Walking Through a Minibinder Design Against N-acyl-L-amino Acid Amidohydrolase

The target is N-acyl-L-amino acid amidohydrolase from Enterobacteriaceae.

Target sequence: MNHATELLISAAAEEALRWRRHIHAHPDLSFQEKPTADYIARELASFAGLEISRPLDNSVIAVLRGPHPGPTWALRADIDALPLQEESGESFCSTVPGVMHACGHDAHTAMLMGAAKVLCQRRDNLHGSIKFIFQPAEEVPPGGARELVELGWSTTWSIFSVCTSSPPARSAP

Starting binder sequence: MSSSSPEESPEEILKIIIELVKAVFRMDPSLSRELIKLFLKIWFFFNSDRDSKKDRKDDKDTKDKYPKKKH

Predicted structure:
């Protein structure tokens, strides 16, 4: 990792914290994620080179195409929250009674947004394409699984968004 | 890292994600549980021969005879 890329990552990390805190404060239940998807799409709209689409009101797909031939990768983050009352007392605590991101989908979403920003800034080095998928927990685009199989390597952010049924953590007072 | 090195794009993408997670953890350690879970999932994916073996043999083959998850 060169120094220039480290600087891009540091800047993206600061924004990812901002994105995560917004999403955490404004959680949406499964099938009601339109406001979260609207926020994601609005933020991504400023990233140079992203082709943004909304196949559903509550989803966002962004595609980054590099200048060189190569495979297409897909990275997916679930964006839904759970029907749980947050009692953390954090300044970015959920503003929606009885709803919180207890599975960390807000963090996964923010990390995927940060990765998209760094990769957009490094687009000239990209071989192939990257598809960033922000979706409701139970929705998979009809072509998504087929595309992953056809590429020969299957990497979806869904691996990183699986929530354990652990109680909400209160790791910070 | 010279000529079109991003042809190992999976490794570079994962490295960028890992470094991003580390940077966010340094800025806000209160996310440590969720970031640790994310790091472990990336680490398992990166070291998963079973996903590569499954893709190589196609997914019609029920080759769960020795996967880490199905043992």
């Amino acid at each position: 990792m060169n120094h220039a890329t480290e600087l891009l990552i540091s800047a993206a990390a600061e924004e990812a914290l901002r994105w995560r805190r917004h999403i955490h404060a404004h959680p949406d239940l499964s099938f009601q994620e339109k406001p979260t998807a609207d926020y994601i799409a609005r933020e991504l709209a400023s990233f140079a080179g992203l082709e943004i689409s909304r196949p559903l009101d509550n989803s966002v797909i962004a595609v980054l195409r590099g200048p060189h031939p190569g495979p297409t990768w897909a990275l997916r983050a679930d964006i839904d929250a759970l029907p749980l009352q947050e009692e953390s007392g954090e300044s970015f605590c959920s503003t929606v009674p009885g709803v919180m991101h207890a599975c960390g989908h807000d963090a996964h979403t923010a990390m995927l947004m940060g990765a998209a920003k760094v990769l957009c800034q490094r687009r000239d080095n990209l071989h192939g394409s990257i598809k960033f998928i922000f979706q409701p927990a139970e929705e998979v685009p009809p072509g998504g699984a087929r595309e992953l199989v056809e590429l020969g390597w299957s990497t979806t952010w869904s691996i990183f968004s699986v929530c354990t049924s652990s109680p909400p953590a209160r790791s910070a007072p | 890292m010279s000529s079109s090195s991003p042809e190992e794009s999976p490794e570079e993408i994962l490295k960028i994600i890992i470094e991003l997670v580390k940077a966010v953890f340094r800025m806000d350690p209160s996310l440590s549980r969720e970031l640790i879970k994310l790091f472990l999932k990336i680490w398992f994916f990166f070291n998963s021969d079973r996903d590569s073996k499954k893709d190589r043999k196609d997914d019609k083959d029920t080759k769960d005879k020795y996967p880490k998850k199905k043992h």

Every structure and every outcome described here was computed; no binding was measured in a laboratory.

The first variant carried two substitutions on neighbouring residues of the binder's helix 1, Ala23Arg and Val24Arg. It was predicted to destabilize the complex severely, so the starting design remained the working design. Before the change, the binder's Val24 was packed among the target's Ala13, Leu17 and Met111, while Ala23 lightly touched Ile9 and Ala13. No reliable model of the variant bound to the target emerged, so its new contacts are unknown. A likely reason is that two long, charged side chains suit such a nonpolar patch poorly.

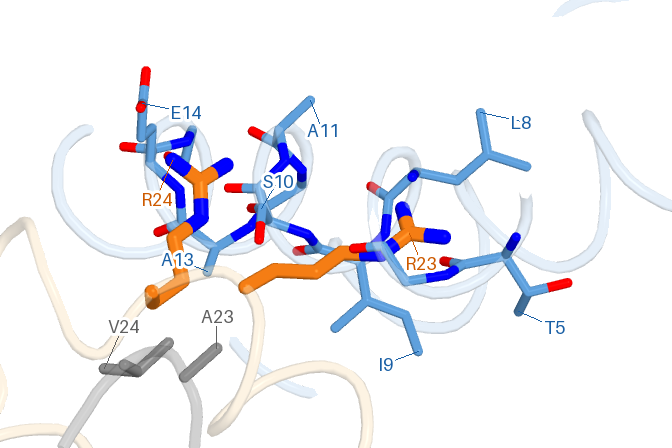
Binder substitutions Val24Arg and Ala23Arg, laid onto the earlier design's pose, near target residues Ile9, Ala13 and Glu14, with old side chains in gray, new ones in orange and the target in blue. Dashes in these pictures mark polar contacts in a single prediction; only those that persist from model to model count as bonds in the text.

The next variant combined Leu20Ile, in helix 1, with Asp55Gln, far along helix 2. It was predicted to destabilize the complex, and the working design stayed as it was. Leu20 had been one of the binder's best-buried residues, surrounded by the target's Ile9, Ala12, Ala13, Met111 and Gly114. Asp55 had no steady contact with the target. The variant gave no trustworthy bound model. Isoleucine is as oily as leucine but branches closer to the backbone, so a poorer fit in this pocket is a reasonable suspicion.

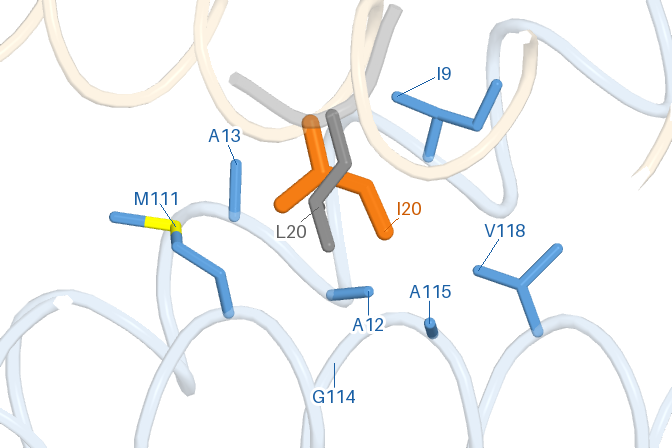
Binder substitution Leu20Ile beside target residues Ile9, Ala12, Ala13, Met111 and Gly114.

Three substitutions came together in the variant that followed: Ile13Met and Met27Phe in helix 1, and Lys41Gln in helix 2. The complex was predicted to be destabilized, and the working design was kept. Ile13 had rested against the target's Trp73, Leu119 and Ile130, Met27 against Ala13, Glu14 and Leu17, and Lys41 against Ile159. Since the modelling settled on no dependable pose, the contacts cannot show which of the three changes mattered.

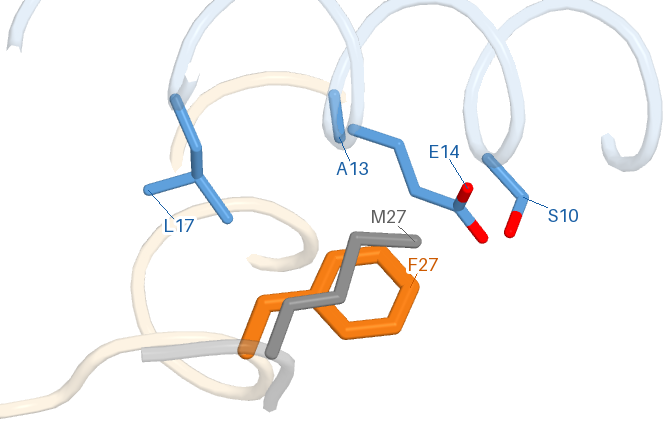
Binder substitution Met27Phe beside target residues Ser10, Ala13, Glu14 and Leu17.

Another variant joined Glu19Trp and Val24Ile, both in helix 1, to Asp28Tyr in the loop after it. It was predicted to destabilize the complex strongly and was set aside. In the working design, Glu19 lay against the target's Met1 and Ile9, Val24 filled its place between Ala13, Leu17 and Met111, and Asp28 touched Leu17 and formed a salt bridge with Arg21. The variant's bound pose could not be modelled with confidence. Isoleucine is larger than valine, so crowding at position 24 is one possible contributor, though the three effects cannot be separated.

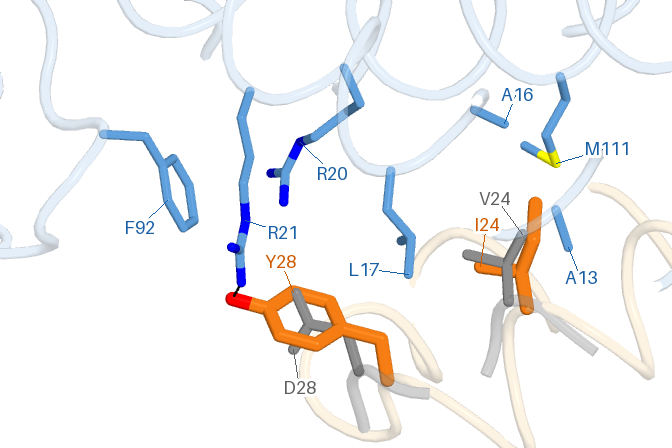
Binder substitutions Asp28Tyr and Val24Ile near target residues Ala13, Leu17, Arg21 and Met111.

Leu20Ile then reappeared, this time with Ser30Leu in the loop between the helices. The pair was predicted to destabilize the complex by a wide margin, leaving the working design unchanged. Leu20 began in the same nonpolar pocket of the target as before, whereas Ser30 had no lasting contact there. Once again no bound model could be trusted. Isoleucine at position 20 had now done poorly with two different partners, which makes a problem of shape there more plausible without proving it.

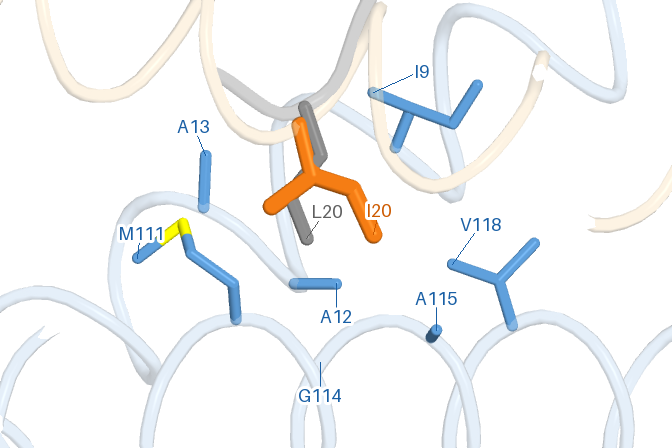
Binder substitution Leu20Ile, here tested with Ser30Leu, beside target residues Ile9, Ala12, Ala13, Met111 and Gly114.

Leu31Glu, in the loop, and Lys41Tyr, in helix 2, made up the next variant. It was predicted to destabilize the complex greatly, and the working design was retained. Leu31 had leaned on the target's Arg20, and Lys41 on Ile159. Glutamate carries a charge opposite to that of Arg20, so a favorable pairing might have been expected. With no convincing pose to inspect, the contacts do not explain the result.

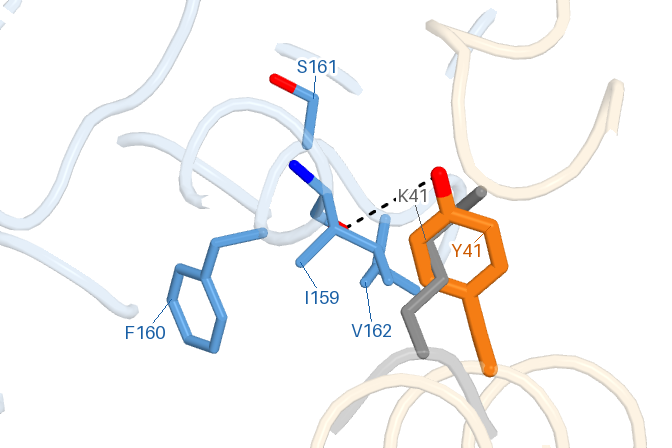
Binder substitution Lys41Tyr near target residues Ile159, Phe160, Ser161 and Val162.

The following variant paired Met27Arg, near the end of helix 1, with Leu38Phe in helix 2. It was predicted to stabilize the complex by a large margin and became the new working design. Arg27 kept the old contacts with the target's Ala13, Glu14 and Leu17 while adding a hydrogen bond to Ser10 and a salt bridge with Glu14. Phe38 stayed against His108 and Met111, exchanging Phe160 for Leu112. The pose also shifted: Glu34 gained hydrogen bonds to His108, one of them through its backbone, and Phe45 reached Trp73, while Asp28 lost its salt bridge with Arg21 and Leu31 left Arg20. The new pairing of opposite charges at position 27 probably helped, but the two substitutions were not tested apart.

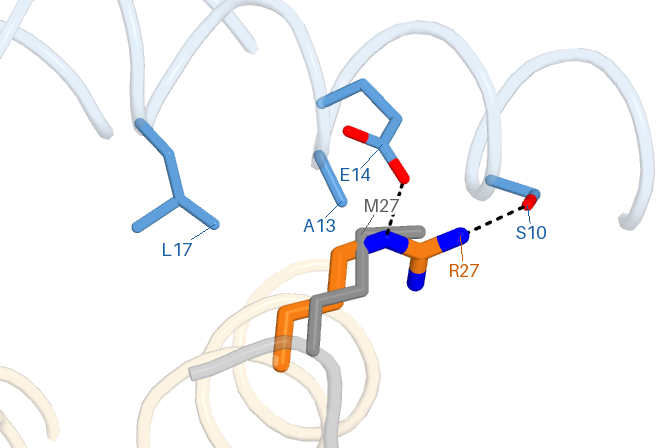
Binder substitution Met27Arg beside target residues Ser10, Ala13, Glu14 and Leu17.

From this new working design, a variant was built with Ile13Ala and Leu20Ala in helix 1 and Lys69Ser in the tail. It was predicted to destabilize the complex severely and was not carried forward. Ile13 had been in contact with the target's Trp73, Leu119 and Ile130, and Leu20 with Ile9, Ala12, Ala13, Met111, Gly114 and Ala115. Lys69 had no steady contact. No pose could be relied on, but alanine is much smaller than either residue it replaced, so lost nonpolar contact is the likeliest explanation.

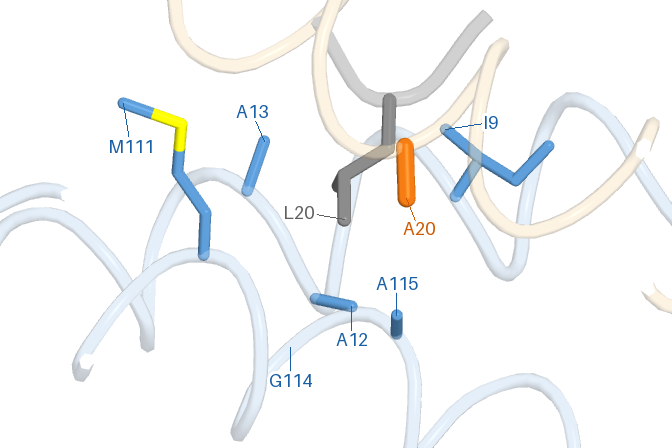
Binder substitution Leu20Ala beside target residues Ile9, Ala12, Ala13, Met111, Gly114 and Ala115.

Next came Ser9Thr and Pro10Met, both near the start of helix 1, with Lys41Pro in helix 2. This variant was predicted to stabilize the complex, and it took over as the working design. Ser9 had made no steady contact, but Thr9 lay against the target's Trp73 and Leu126, and its side chain formed a hydrogen bond to the backbone of His127. Met10 stayed on Trp73, as Pro10 had. Position 41 gave up only faint contacts with Asp78 and His108. In the shifted pose, Glu34 kept its backbone hydrogen bond to His108 but lost the other, and Phe45 moved off Trp73 and Ala74. The new contacts of Thr9 are the clearest visible gain, though the credit cannot be assigned to it alone.

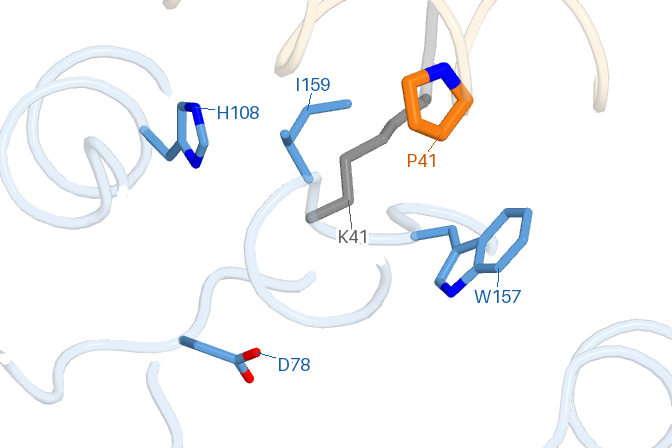
Binder substitution Lys41Pro near target residues Asp78, His108, Trp157 and Ile159.

Glu12Ile in helix 1, Leu31Glu in the loop and Ser48Asp in helix 2 were then combined. The variant was predicted to destabilize the complex strongly, and the working design held its place. Glu12 had formed a salt bridge with the target's Arg122, which Ile12 merely grazed. Glu31 did form salt bridges with Arg20 and Arg21, and position 48 had no steady contact before or after. The pose shifted, costing Glu34 its backbone hydrogen bond to His108 and Phe38 its contact with Leu112. Losing the charge pair at position 12 may have contributed, and the new pairs at position 31 were evidently not enough to compensate.

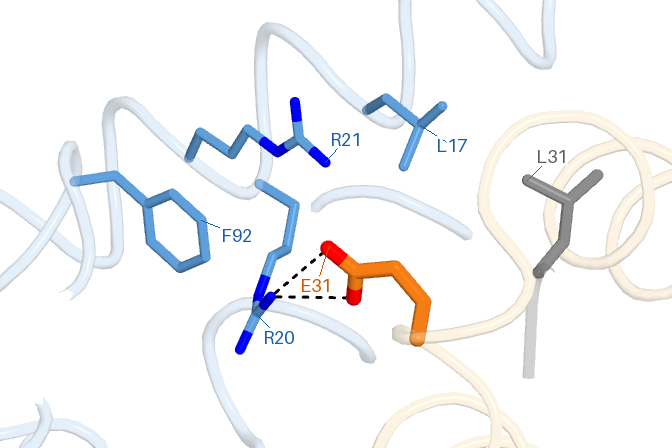
Binder substitution Leu31Glu near target residues Leu17, Arg20 and Arg21, with the old binder laid onto the new pose.

Another three-part variant contained Ala23Glu in helix 1 with Glu34Ser and Phe45Pro in helix 2. It was predicted to destabilize the complex severely, so nothing was carried forward. Glu23 lay against the target's Ala13. Ser34 had no steady contact, whereas Glu34 had touched Gly104 and Ala107 and formed a backbone hydrogen bond to His108. Pro45 exchanged Val149 for Thr72 and Trp153. As the pose shifted, Glu19 lost Ile9, Leu35 lost Met111 and Phe38 lost Leu112, although Ile17 and Phe25 gained contacts. One plausible factor is proline's tendency to disrupt helices, but the three substitutions cannot be disentangled.

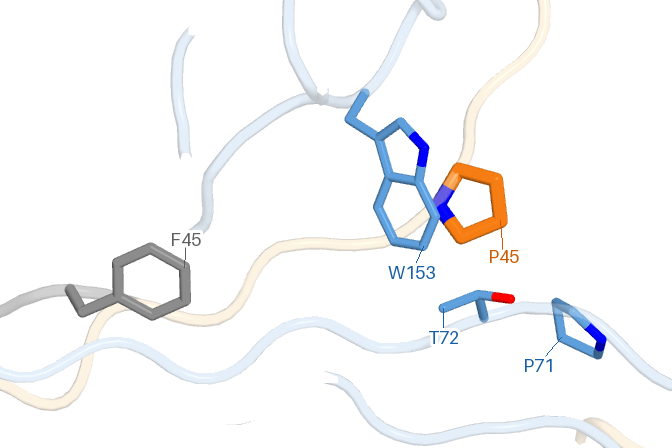
Binder substitution Phe45Pro near target residues Pro71, Thr72 and Trp153, with the old binder laid onto the new pose.

Ile13Ala, in helix 1, returned alongside Phe38His in helix 2. The variant was predicted to destabilize the complex by a large margin and was dropped. Ala13 kept only Leu119 of the target, losing Trp73 and Ile130. His38 made slight contact with Cys103 and His108, where Phe38 had packed against His108, Met111 and Leu112. The pose moved, and Glu34's backbone hydrogen bond to His108 disappeared, as did Leu35's contact with Met111. A new hydrogen bond from Ser3 to His127 did not make up for this. Both replacements are smaller or more polar than the originals, which fits the loss of nonpolar contact.

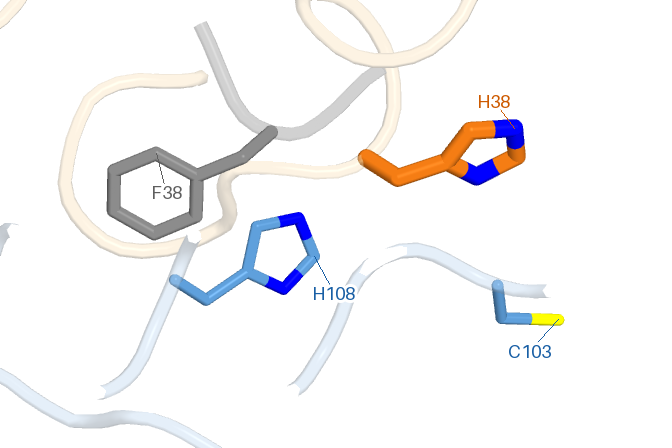
Binder substitution Phe38His near target residues Cys103 and His108, with the old binder laid onto the new pose.

The next variant held Glu19Met in helix 1 and Lys37Tyr in helix 2. It was predicted to destabilize the complex, and the working design was kept. Met19 touched the target's Thr5, Glu6 and Ile9, having given up Met1. Tyr37 made only passing contact with His108, against which Lys37 had rested more fully. With the shift in pose, Lys15 lost Met1 and Phe38 lost Leu112. Met19 gained neighbors overall, so a simple tally of its contacts does not account for the decline.

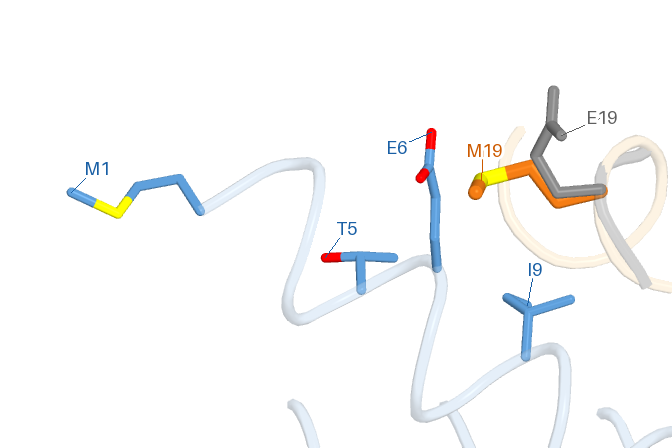
Binder substitution Glu19Met near target residues Met1, Thr5, Glu6 and Ile9.

Glu34Asp and Lys37Arg, both in helix 2, were tried together. The variant was predicted to leave the stability of the complex about the same, and the working design was not replaced. Asp34 preserved the contacts with the target's Gly104 and Ala107 and the backbone hydrogen bond to His108, although its negative charge now sat near that of Asp106. Arg37 only skimmed Cys103 and His108. Each substitution kept the original charge, which may be why so little changed.

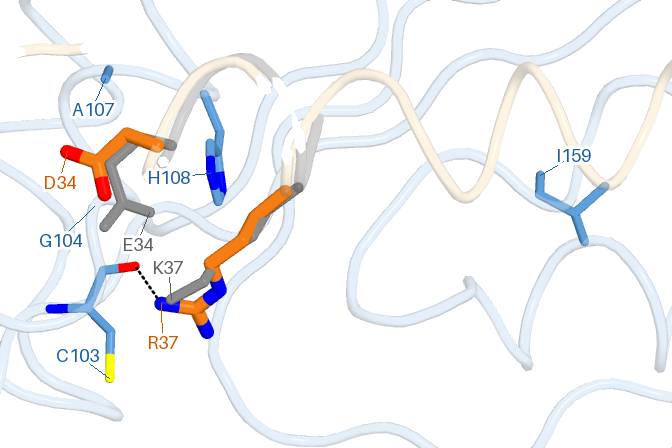
Binder substitutions Glu34Asp and Lys37Arg near target residues Cys103, Gly104, Ala107 and His108.

A further variant brought together Ser2Asn in the leading loop with Ile16Leu and Val21Gly in helix 1. It was predicted to destabilize the complex and was rejected. Ile16 had packed against the target's Val118 and Leu119, but Leu16 had only scattered, weak contacts. Gly21 retained just a trace of Val21's contact with Met111, and Asn2 lost a faint touch on Asn125. The shifted pose also cost Thr9 its hydrogen bond to the backbone of His127 and Glu12 its salt bridge with Arg122. Glycine has no side chain to fill the space valine occupied, a probable part of the problem.

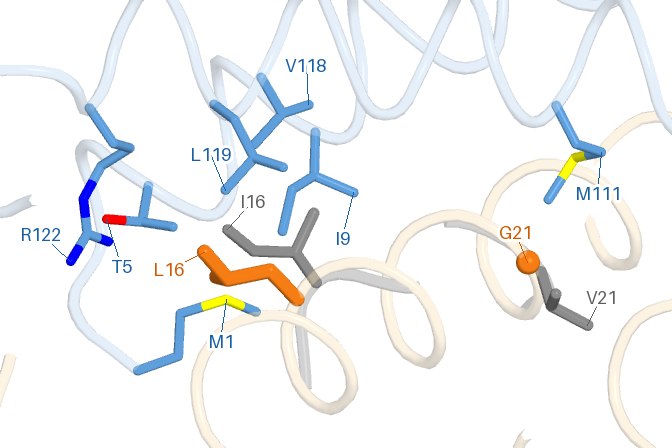
Binder substitutions Ile16Leu and Val21Gly near target residues Ile9, Met111, Val118 and Leu119.

Met1Asn, at the very start of the chain, was paired with Ser48Lys in helix 2. The variant was predicted to have almost no effect on the stability of the complex, and the working design carried on. Met1 had only brushed the target's Asn125, a contact Asn1 lost, and position 48 had no steady contact with either residue. Substitutions so far from the main contacts would be expected to matter little.

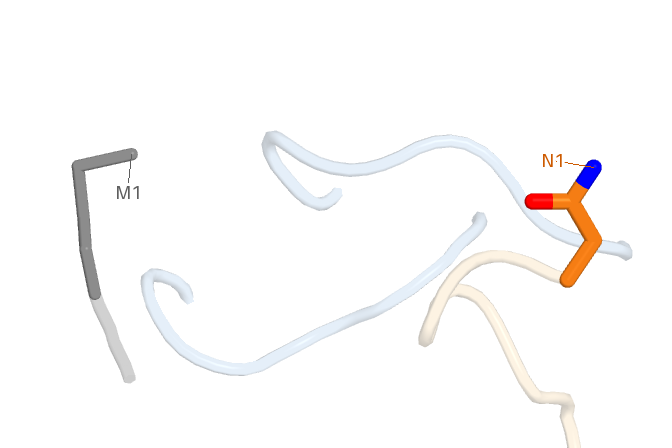
Binder substitution Met1Asn, with the old binder laid onto the new pose and no target residue close enough to be drawn.

Then came Phe45Gly and Asp49Leu, both in helix 2. Together they were predicted to stabilize the complex, and the variant became the working design. Gly45 lost Phe45's contact with the target's Val149, while Leu49 lightly met Trp73 and Ser158, where Asp49 had met nothing steadily. In the shifted pose, Thr9 also reached His127 and Ile42 reached Leu75. These gains are modest, and the contacts do not settle which substitution was responsible.

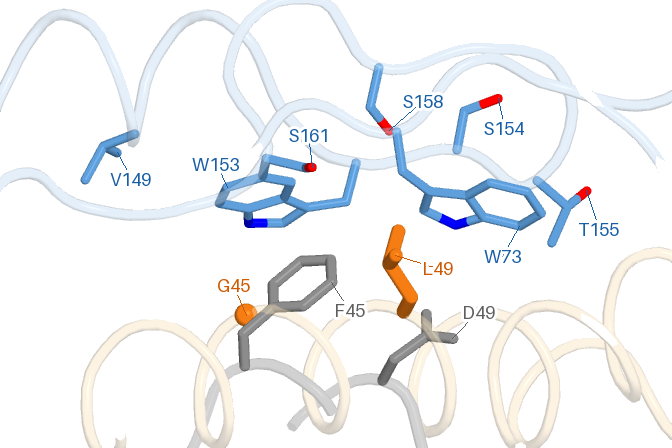
Binder substitutions Asp49Leu and Phe45Gly near target residues Trp73, Val149, Trp153 and Ser158.

That last working design is the overall best, predicted to form a far more stable complex than the starting design.

Final binder sequence: MSSSSPEETMEEILKIIIELVKAVFRRDPSLSRELIKFFLPIWFGFNSLRDSKKDRKDDKDTKDKYPKKKH

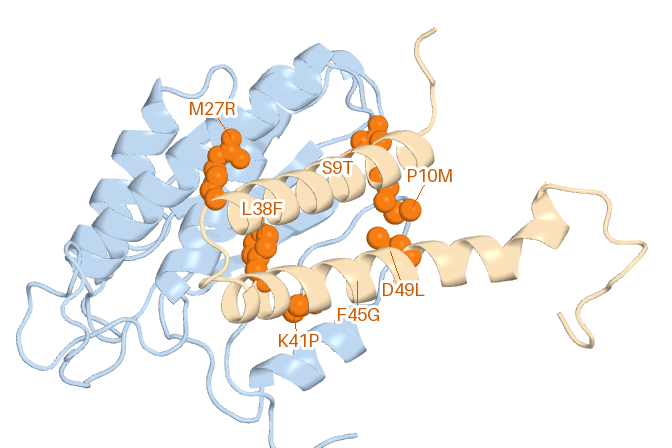
The whole final complex, with the target in pale blue, the binder in pale orange, and the side chains that differ from the start shown as orange spheres.

Taken together, the predictions favor a binder whose helix 1 presents a nonpolar face to this target. Leu20 is central, meeting Ile9, Ala12, Ala13, Met111, Gly114 and Ala115; both isoleucine and alanine fared poorly there, always alongside other substitutions. Ile13, Ile16, Val21 and Val24 extend that face, and no replacement tried at these positions appeared in an improved design. Ala23 is best left small and uncharged, since variants with arginine or glutamate there did badly.

Around this nonpolar core, the predictions favor a few well-placed polar groups. Arg27 answers the target's Glu14, Glu12 pairs with Arg122, and Thr9 bonds to the backbone of His127. On helix 2, Phe38 suits the surface formed by His108, Met111 and Leu112, while histidine there accompanied a large predicted loss. An acidic residue at position 34 is compatible with the backbone hydrogen bond to His108, and a positive charge at position 37 looks preferable to tyrosine.

What to avoid is shrinking the nonpolar residues, burying charge among them, or giving up an existing charge pair. A new salt bridge is no guarantee either, as Leu31Glu showed. Position 45 tolerated glycine in an improved design but not proline in a different combination, so its aromatic ring does not seem essential. Because every variant changed more than one residue, these lessons remain tentative, and testing the substitutions singly would be the natural way to sharpen them.